Substitutions in an antibody Fv designed against a DUF1190 domain-containing protein

The target, a DUF1190 domain-containing protein from Alphaproteobacteria: MRKRAAISVFLVLLSGSAGAQSLRDLRARDAEERALSREAAYTSKICGRAIDASIDWRSAEQWPEKESLAEACDGALGAVETVCRAGRTNIVSSFVCAGDGAGPSLSGTTLRYGASPGRNGYAATLATIGGRD

The starting antibody Fv: VH: QVQLVQSGAEVKKPGASVKVSCKASGYISAVDVINWMRQAPGQGLEWMGWIGLIKSETKYADKFQGRVTFTLDTSISTAYMELSRLRSDDTAVYYCARSSDHRDPLDYWGQGTLVTVSS VL: DVVMTQSPLSLPVTLGQPASISCRSSQSLLNSKQDTLLHWYLQKPGQSPQLLIYKVSNRFSGVPDRFSGSGSGTDFTLKISRVEAEDVGVYYCMQSLKIPLTFGQGTKLEIK

Backbone model:
């Protein structure tokens, strides 16, 4: 009774063109979500409020495999931090990191940043969330 | 405000190990880390690495990889630095200091722990 | 590793006079969030280092306004507008952009 019984969970690999690739893709996505969550936790500390972060994976189907989508969203979170340091801590409560190159948009308190490979989202995001008094 | 309180001075012989503690009090967030630095007598500051206070992730400077181990006891908010195979040139004041993973400044420092390695 | 080079290494100053310390990095310290990760510390005699200025120009809580930081790219400056006796100690710049974190050699400020 000191060893856990091996969990006899047969991983039902989804049929299709990417059984082993699907599992690798799920682990890669989990790693990206953890990275974004860590960045958003830092932004939450700066803002003094929780900022929920998520990745819009549907928008990222064309994202380069060797580039981090979560990292590409860092500049947008940096702009949120800048606004929060200036005392405007109620602008953003939710952040969506996307891979469609659409740039920043704010709807209510949800900031969505559509990243492009190799572009920094800080200035564009700051213009979007910092322009209203 | 955060306070970091370190364990007392140690005297060790070459080849031994030393374990320095750093107790954190005050607000601790999921992104906070404890950095370890050392300062040899009359010398500057040298970064040794960090450990996350909640997730126990570690990063070691290459120079110390294989000789240093960072550990954490979350129940008492205490980080530990253990340095093995001590040499006389490991004689230094060892500091802990808080930041996040690597982007924040070292905003709060412990008082320092003198480790003397002599025959 | 990012090399941090301070000058001067020794800085005798007359009480009440200004002081200036230079720090140069071997590469840009700008990160993806548009922060420049250059910080300044003071280690007073017999004490641990304390944060003075973070991200080039931001004074840490409780730091007098006679301390100011400036610079960009790879060249940074810490200035004290009027040196007081309590400013004696060793000043360090530090970068936090790249692992390992690296400090300048230190500038020892003394009253002449």
């Amino acid at each position: 009774m000191r060893k856990r019984a091996a969990i006899s969970v047969f991983l039902v690999l989804l049929s299709g063109s990417a059984g082993a690739q699907s599992l690798r893709d799920l682990r890669a996505r989990d790693a990206e979500e953890r990275a974004l969550s860590r960045e958003a936790a830092y932004t939450s500390k700066i803002c003094g409020r929780a900022i929920d972060a998520s990745i819009d994976w549907r928008s990222a189907e064309q994202w380069p495999e060797k580039e981090s989508l979560a990292e590409a969203c860092d500049g947008a979170l940096g702009a949120v931090e800048t606004v929060c340091r200036a005392g405007r801590t109620n602008i953003v409560s939710s952040f969506v990191c996307a891979g469609d190159g659409a740039g920043p948009s704010l709807s209510g308190t949800t900031l969505r940043y559509g990243a492009s490979p190799g572009r920094n989202g800080y200035a564009a995001t700051l213009a979007t969330i910092g322009g209203r008094d | 405000q955060v306070q970091l309180v370190q364990s007392g001075a140690e005297v060790k012989k070459p080849g031994a190990s030393v374990k320095v503690s750093c107790k954190a009090s005050g607000y601790i967030s999921a992104v906070d880390v404890i950095n370890w630095m050392r300062q040899a007598p009359g010398q500057g500051l040298e970064w040794m690495g960090w450990i996350g206070l909640i997730k126990s992730e570690t990063k070691y400077a290459d120079k110390f990889q294989g000789r240093v181990t960072f550990t954490l006891d979350t129940s008492i908010s205490t980080a530990y630095m253990e340095l093995s195979r001590l040499r006389s040139d490991d004689t230094a004041v060892y500091y802990c200091a808080r930041s996040s993973d690597h982007r924040d400044p070292l905003d709060y420092w412990g008082q320092g722990t003198l480790v003397t390695v002599s025959s | 590793d990012v090399v941090m080079t301070q000058s001067p290494l020794s800085l005798p100053v007359t009480l009440g006079q200004p002081a200036s310390i230079s720090c140069r990095s071997s590469q840009s310290l700008l990160n993806s969030k548009q922060d420049t990760l250059l910080h300044w510390y003071l280690q007073k005699p017999g004490q641990s280092p304390q944060l003075l200025i973070y991200k080039v120009s931001n004074r840490f809580s409780g730091v007098p306004d006679r301390f100011s930081g400036s610079g960009s790219g790879t060249d940074f400056t810490l200035k004290i507008s009027r040196v007081e006796a309590e400013d004696v100690g060793v000043y360090y710049c530090m970068q936090s952009l790249k692992i390992p974190l690296t400090f300048g050699q230190g500038t020892k400020l003394e009253i002449k």

The site was largely helical and mixed in charge. The target presented basic side chains at Arg34, Arg38 and Lys45 and acidic ones at Glu39, Glu71, Asp74 and Glu81, alongside Ala41, Tyr42, Gly78, Tyr122 and the loop residue Asn120. Binder residues are marked VH or VL, and numbering runs sequentially along each chain, without an antibody scheme.

All structures and binding outcomes described here came from computational prediction, and none was measured. Each candidate was made from, and compared with, the best design at that point, called the parent sequence. The first parent sequence was the starting Fv, which could not be placed on the target with confidence.

The first candidate had arginine in place of VL Gln34, in CDR-L1, and predicted binding was essentially unchanged. The substitution turned a neutral amide into a longer, positively charged side chain. Neither version had a reliable position on the target, so there was no telling whether the charge found a partner. The parent sequence was kept.

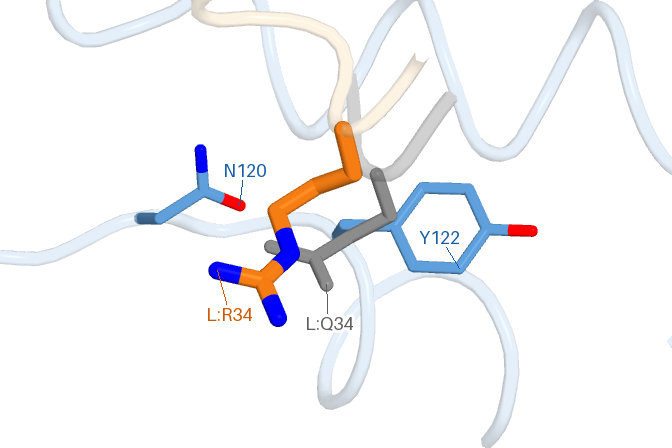
Arginine (orange) in place of VL Gln34 (gray), with target Asn120 and Tyr122 in blue. Dashes in these pictures mark polar contacts in a single prediction; the discussion ignores those that don't recur across predictions.

Glutamate in place of VH Arg98, at the base of CDR-H3, reduced predicted binding. The complex was uncertain both before and after this charge reversal, so contacts could not explain the loss. An arginine here often supports the shape of the loop in antibodies, which may have been its role in this one. VH Arg98 stayed.

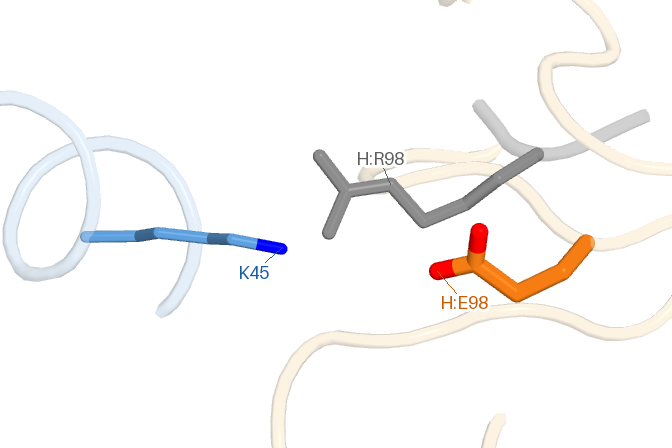
Glutamate in place of VH Arg98, shown with target Lys45.

The next candidate combined tyrosine in place of VL Lys33 with proline in place of VL Asp35, both in CDR-L1. Predicted binding was reduced. Together the substitutions removed a positive and a negative charge, added an aromatic ring and restricted the backbone. With no dependable contacts for either sequence, the loss could not be assigned to one of them, and both were dropped.

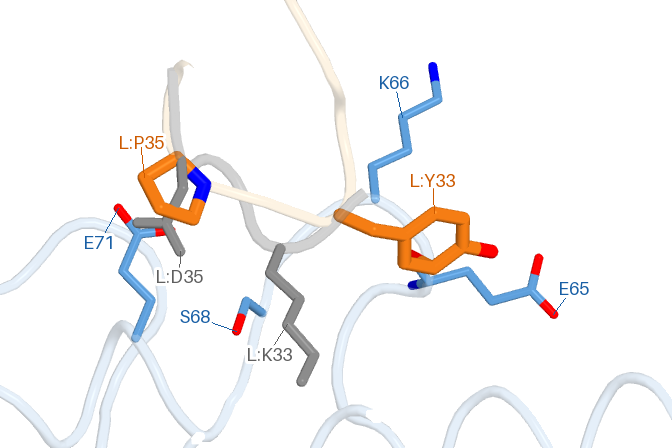
Tyrosine in place of VL Lys33 and proline in place of VL Asp35, with the old binder overlaid on the new pose and target Glu65, Lys66, Ser68 and Glu71 drawn.

With glutamate in place of VH Val31, in CDR-H1, predicted binding was reduced. A small hydrophobic side chain had become a charged one, which would be costly to shield from water at an interface. That explanation was only a possibility, since the binding mode remained unresolved. The valine was retained.

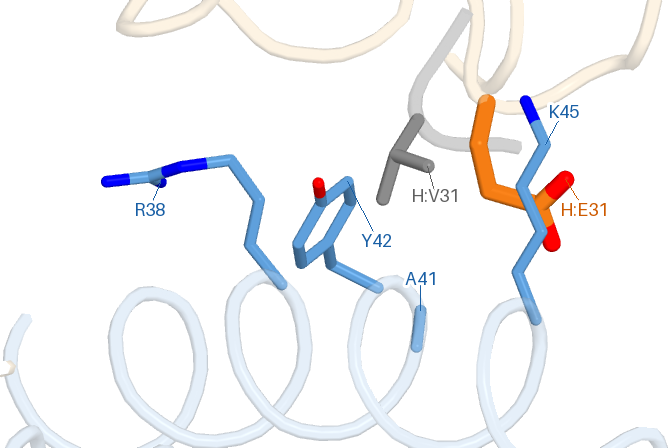
Glutamate in place of VH Val31, with target Arg38, Ala41, Tyr42 and Lys45.

Tryptophan in place of VH Ser100, in CDR-H3, reduced predicted binding. The rigid indole may have been hard to accommodate where a small hydroxyl side chain had been, although neither complex was certain enough to show this. The starting Fv remained the parent sequence.

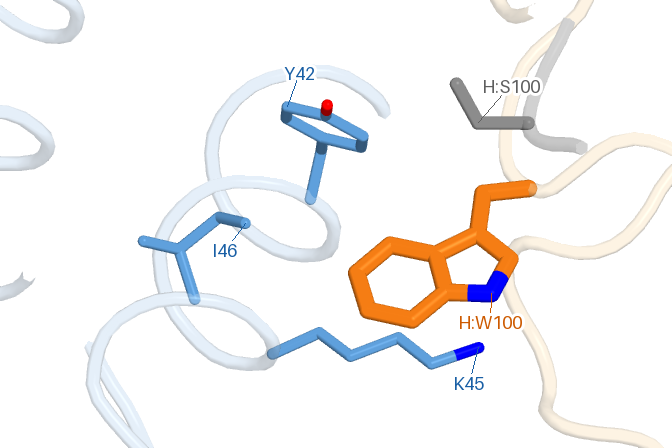
Tryptophan in place of VH Ser100, with target Tyr42, Lys45 and Ile46.

Aspartate in place of VH Lys55, in CDR-H2, improved predicted binding. The Fv now took up a well-defined position, in which VH Asp55 formed a salt bridge with target Arg38. A lysine in the same spot would have faced another positive charge, so the substitution probably exchanged repulsion for attraction. This candidate became the parent sequence.

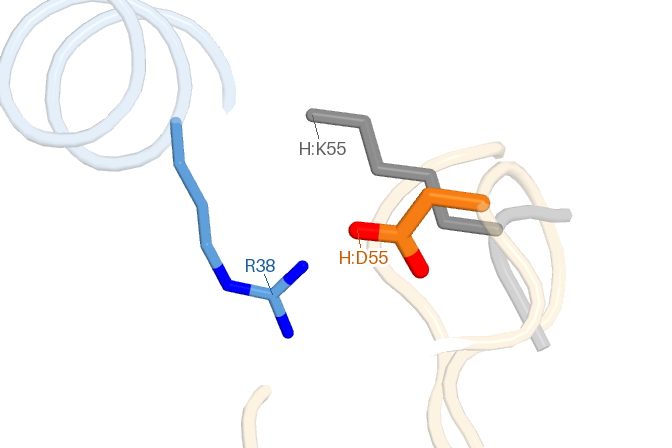
Aspartate in place of VH Lys55, shown with target Arg38.

Arginine in place of VH His102, in CDR-H3, left predicted binding about unchanged. The histidine had made no consistent contact with the target, and neither did the arginine. Extra reach and positive charge apparently added little without a partner, and the substitution was not carried forward.

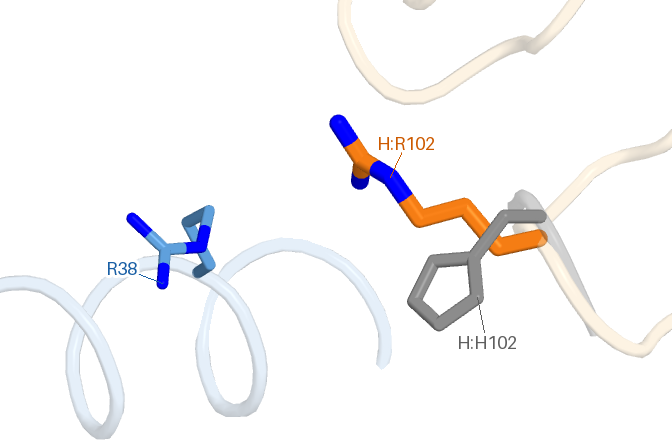
Arginine in place of VH His102, shown with target Arg38.

Another candidate carried phenylalanine in place of VH Val31, in CDR-H1, and asparagine in place of VL Lys33, in CDR-L1. Predicted binding was greatly reduced. In the parent sequence, VH Val31 rested against target Ala41 and Tyr42. VL Lys33 lay against target Glu39, Asp74, Gly78 and Glu81, forming salt bridges with the glutamates. After the substitutions, the Fv could no longer be placed reliably. Asparagine lacks the length and charge that suited lysine to this acidic patch, and phenylalanine may have been too large for the space the valine filled. Either could have caused the loss, and neither was kept.

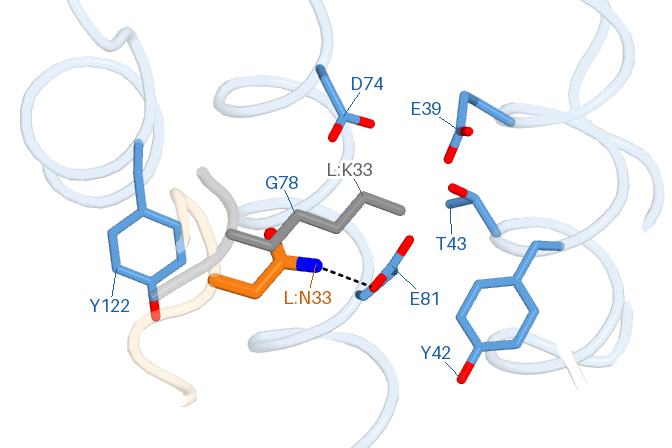
Asparagine in place of VL Lys33, with target residues including Glu39, Asp74, Gly78 and Glu81.

Tryptophan in place of VH Ser29, in CDR-H1, together with tyrosine in place of VH Ser100, in CDR-H3, sharply reduced predicted binding. Both serines had met target Lys45, VH Ser29 by packing and VH Ser100 through a hydrogen bond. The candidate had no well-defined binding mode. Crowding of aromatic rings around the lysine was a plausible cause, though the share of each substitution was unknown. The parent sequence stood.

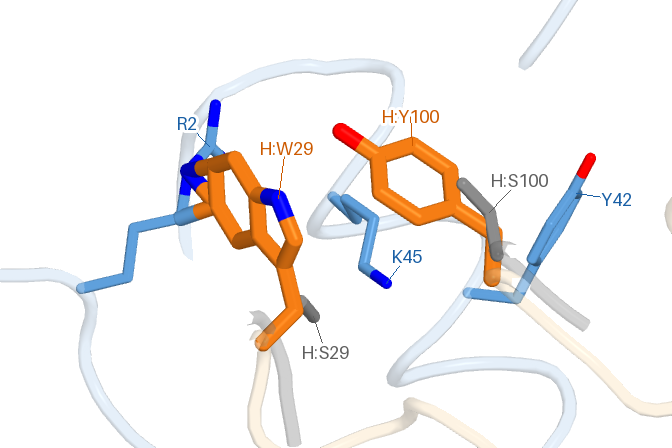
Tryptophan in place of VH Ser29 and tyrosine in place of VH Ser100, with target Arg2, Tyr42 and Lys45.

Tryptophan in place of VH Ser100 was then tried alone on the parent sequence containing VH Asp55, and predicted binding was reduced. The hydroxyl that had bonded to target Lys45 was gone, and the position of the Fv became uncertain. Every candidate with an aromatic residue at this position had fared poorly, which suggested that a bulky ring did not fit there. The tryptophan was discarded.

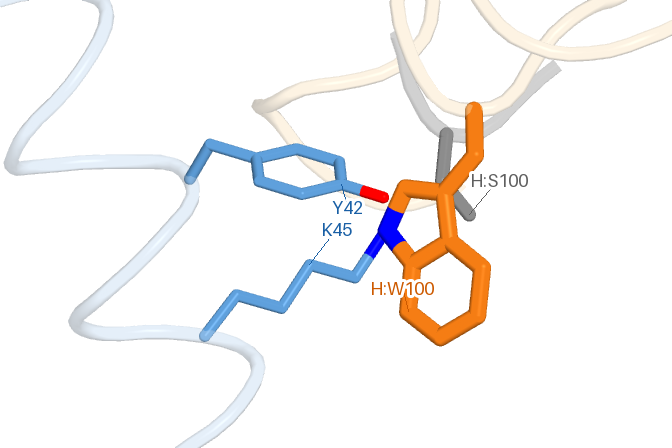
Tryptophan in place of VH Ser100, with target Tyr42 and Lys45.

With tyrosine in place of VH Gly52, in CDR-H2, predicted binding was greatly improved. The glycine had had no lasting contact with the target, whereas the tyrosine packed against target Arg38. An aromatic ring suits arginine because it can lie along the aliphatic stem or the flat guanidinium group.

The rest of the interface shifted too. VH Ile54 came against target Arg38, and salt bridges formed from VH Glu57 to target Arg34 and from VH Arg103 to target Asp74. Target Lys45 lost its packing with VH Ser29 and its salt bridge with VH Asp32, but was also no longer close to the like charge of VH Arg98. The gain may therefore have reflected a reseating of the Fv as well as the ring's own contact. This candidate became the parent sequence.

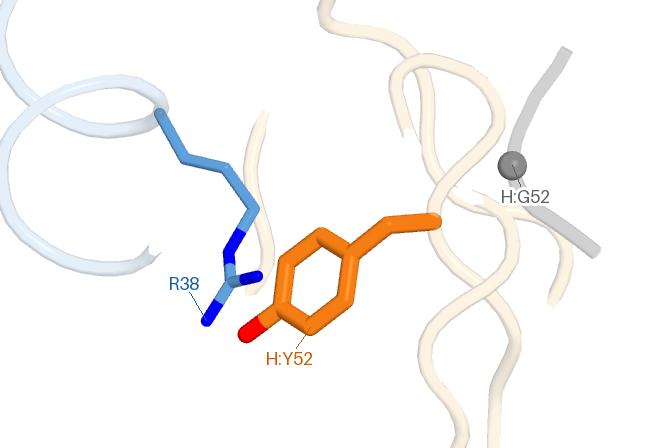
Tyrosine in place of VH Gly52, shown with target Arg38.

Serine in place of VH Asp101, in CDR-H3, was paired with lysine in place of VL Ser32, in CDR-L1, and predicted binding was improved. The aspartate had packed against target Tyr42 while sitting near the negative charge of target Glu39. Serine kept the packing and presumably relieved the repulsion. VL Lys32 preserved that position's backbone hydrogen bond to target Asn120, lay along target Asp74 and Asn120, and added a hydrogen bond to the backbone of target Glu71.

Elsewhere, VH Ser29 and VH Asp32 regained their contacts with target Lys45, and VH Asp55 packed against target Arg38. VH Val31 lost touch with target Tyr42, and the salt bridges from VH Glu57 to target Arg38 and from VH Arg103 to target Asp74 disappeared. Both substitutions made the Fv less negative opposite acidic residues, but their effects could not be separated. Both were carried forward.

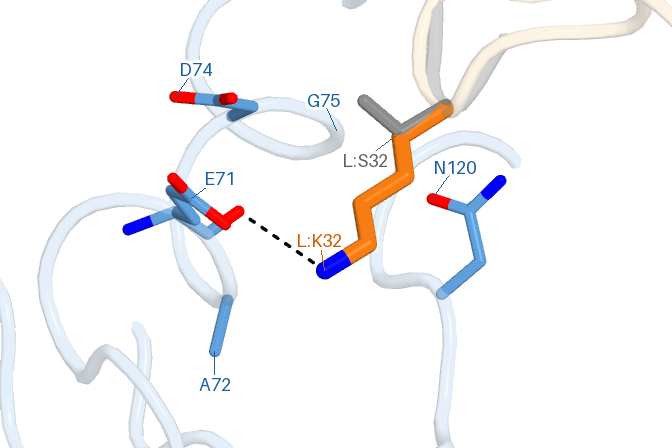
Lysine in place of VL Ser32, with target Glu71, Ala72, Asp74, Gly75 and Asn120.

Within CDR-H3, glutamate in place of VH Ser100 and arginine in place of VH His102 together improved predicted binding. By now the serine only grazed target Tyr42 and Lys45, and the glutamate formed a salt bridge with that lysine. Where the histidine had lacked a steady partner, the arginine formed salt bridges with target Glu39 and Asp74. VH Val31 returned to target Tyr42, and VH Glu57 exchanged packing against target Arg38 for a salt bridge. The same arginine had made no difference earlier, so any benefit from it probably depended on VH Glu100 or on the intervening substitutions. The pair entered the parent sequence.

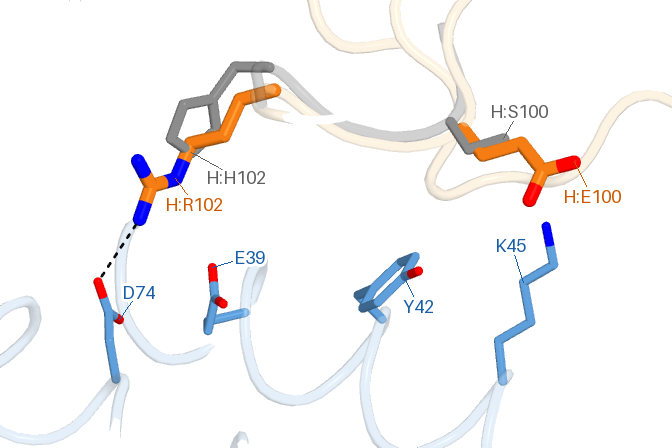
Glutamate in place of VH Ser100 and arginine in place of VH His102, with target Glu39, Tyr42, Lys45 and Asp74.

Serine in place of VL Asn31, in CDR-L1, improved predicted binding. The asparagine had made no stable target contact and the serine only brushed target Asn120, so local contacts explained little. Farther away, VH Arg103 recovered its salt bridge with target Asp74, VH Glu57 went from a salt bridge with target Arg38 back to packing, and VH Glu100 lost its salt bridge with target Lys45. The smaller side chain may have let the loops settle differently, and it was kept.

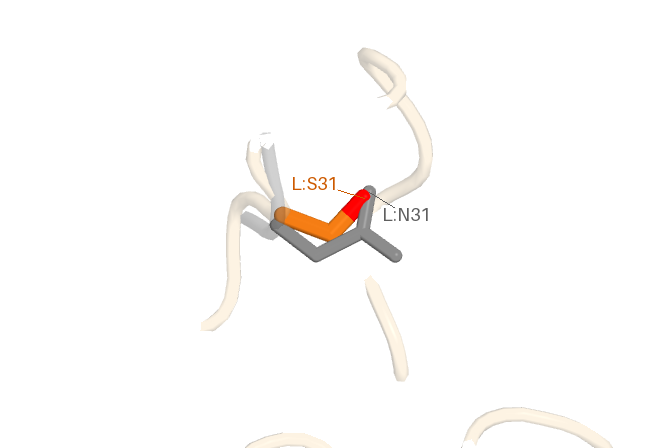
Serine in place of VL Asn31, with no target residue near enough to be drawn.

That candidate was the best overall, with a confidently modelled interface and predicted binding greatly improved over the start. It carried VH Tyr52, Asp55, Glu100, Ser101 and Arg102, along with VL Ser31 and Lys32.

Its sequence: VH: QVQLVQSGAEVKKPGASVKVSCKASGYISAVDVINWMRQAPGQGLEWMGWIYLIDSETKYADKFQGRVTFTLDTSISTAYMELSRLRSDDTAVYYCARSESRRDPLDYWGQGTLVTVSS VL: DVVMTQSPLSLPVTLGQPASISCRSSQSLLSKKQDTLLHWYLQKPGQSPQLLIYKVSNRFSGVPDRFSGSGSGTDFTLKISRVEAEDVGVYYCMQSLKIPLTFGQGTKLEIK

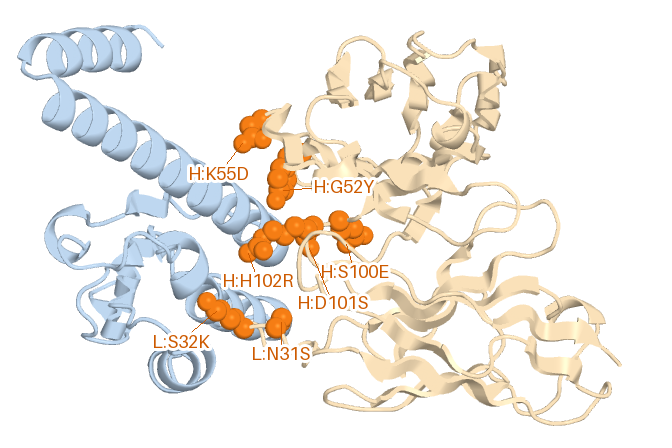
The whole final complex, with the target in pale blue, the binder in pale orange and the side chains that differ from the start as orange spheres.

Overall, the predictions favored a binder that matched the target's charges patch by patch. At target Arg38 and Arg34, they favored acidic side chains at VH 55 and 57, with an aromatic ring at VH 52 and a hydrophobic side chain at VH 54 for packing. VH Asp55 and VH Tyr52 had the clearest support among these, since each was introduced alone. At target Glu39, Asp74 and Glu81, long basic side chains carried the modelled interface: arginines at VH 102 and 103 and lysines at VL 32 and 33. Around target Ala41, Tyr42 and Lys45, the packing came from small residues at VH 29, 31 and 101, with a hydrogen bond from VH Asp104 to the tyrosine. VL Gln34 lay against target Tyr122, and serine was preferred to asparagine at VL 31.

The predictions disfavored lysine at VH 55, glutamate at VH 31 or 98, and tryptophan at VH 100. On the weaker evidence of paired substitutions, they also argued against replacing VL Lys33, leaving an acidic residue at VH 101 beside target Glu39, or putting large aromatic rings at VH 29 and 31.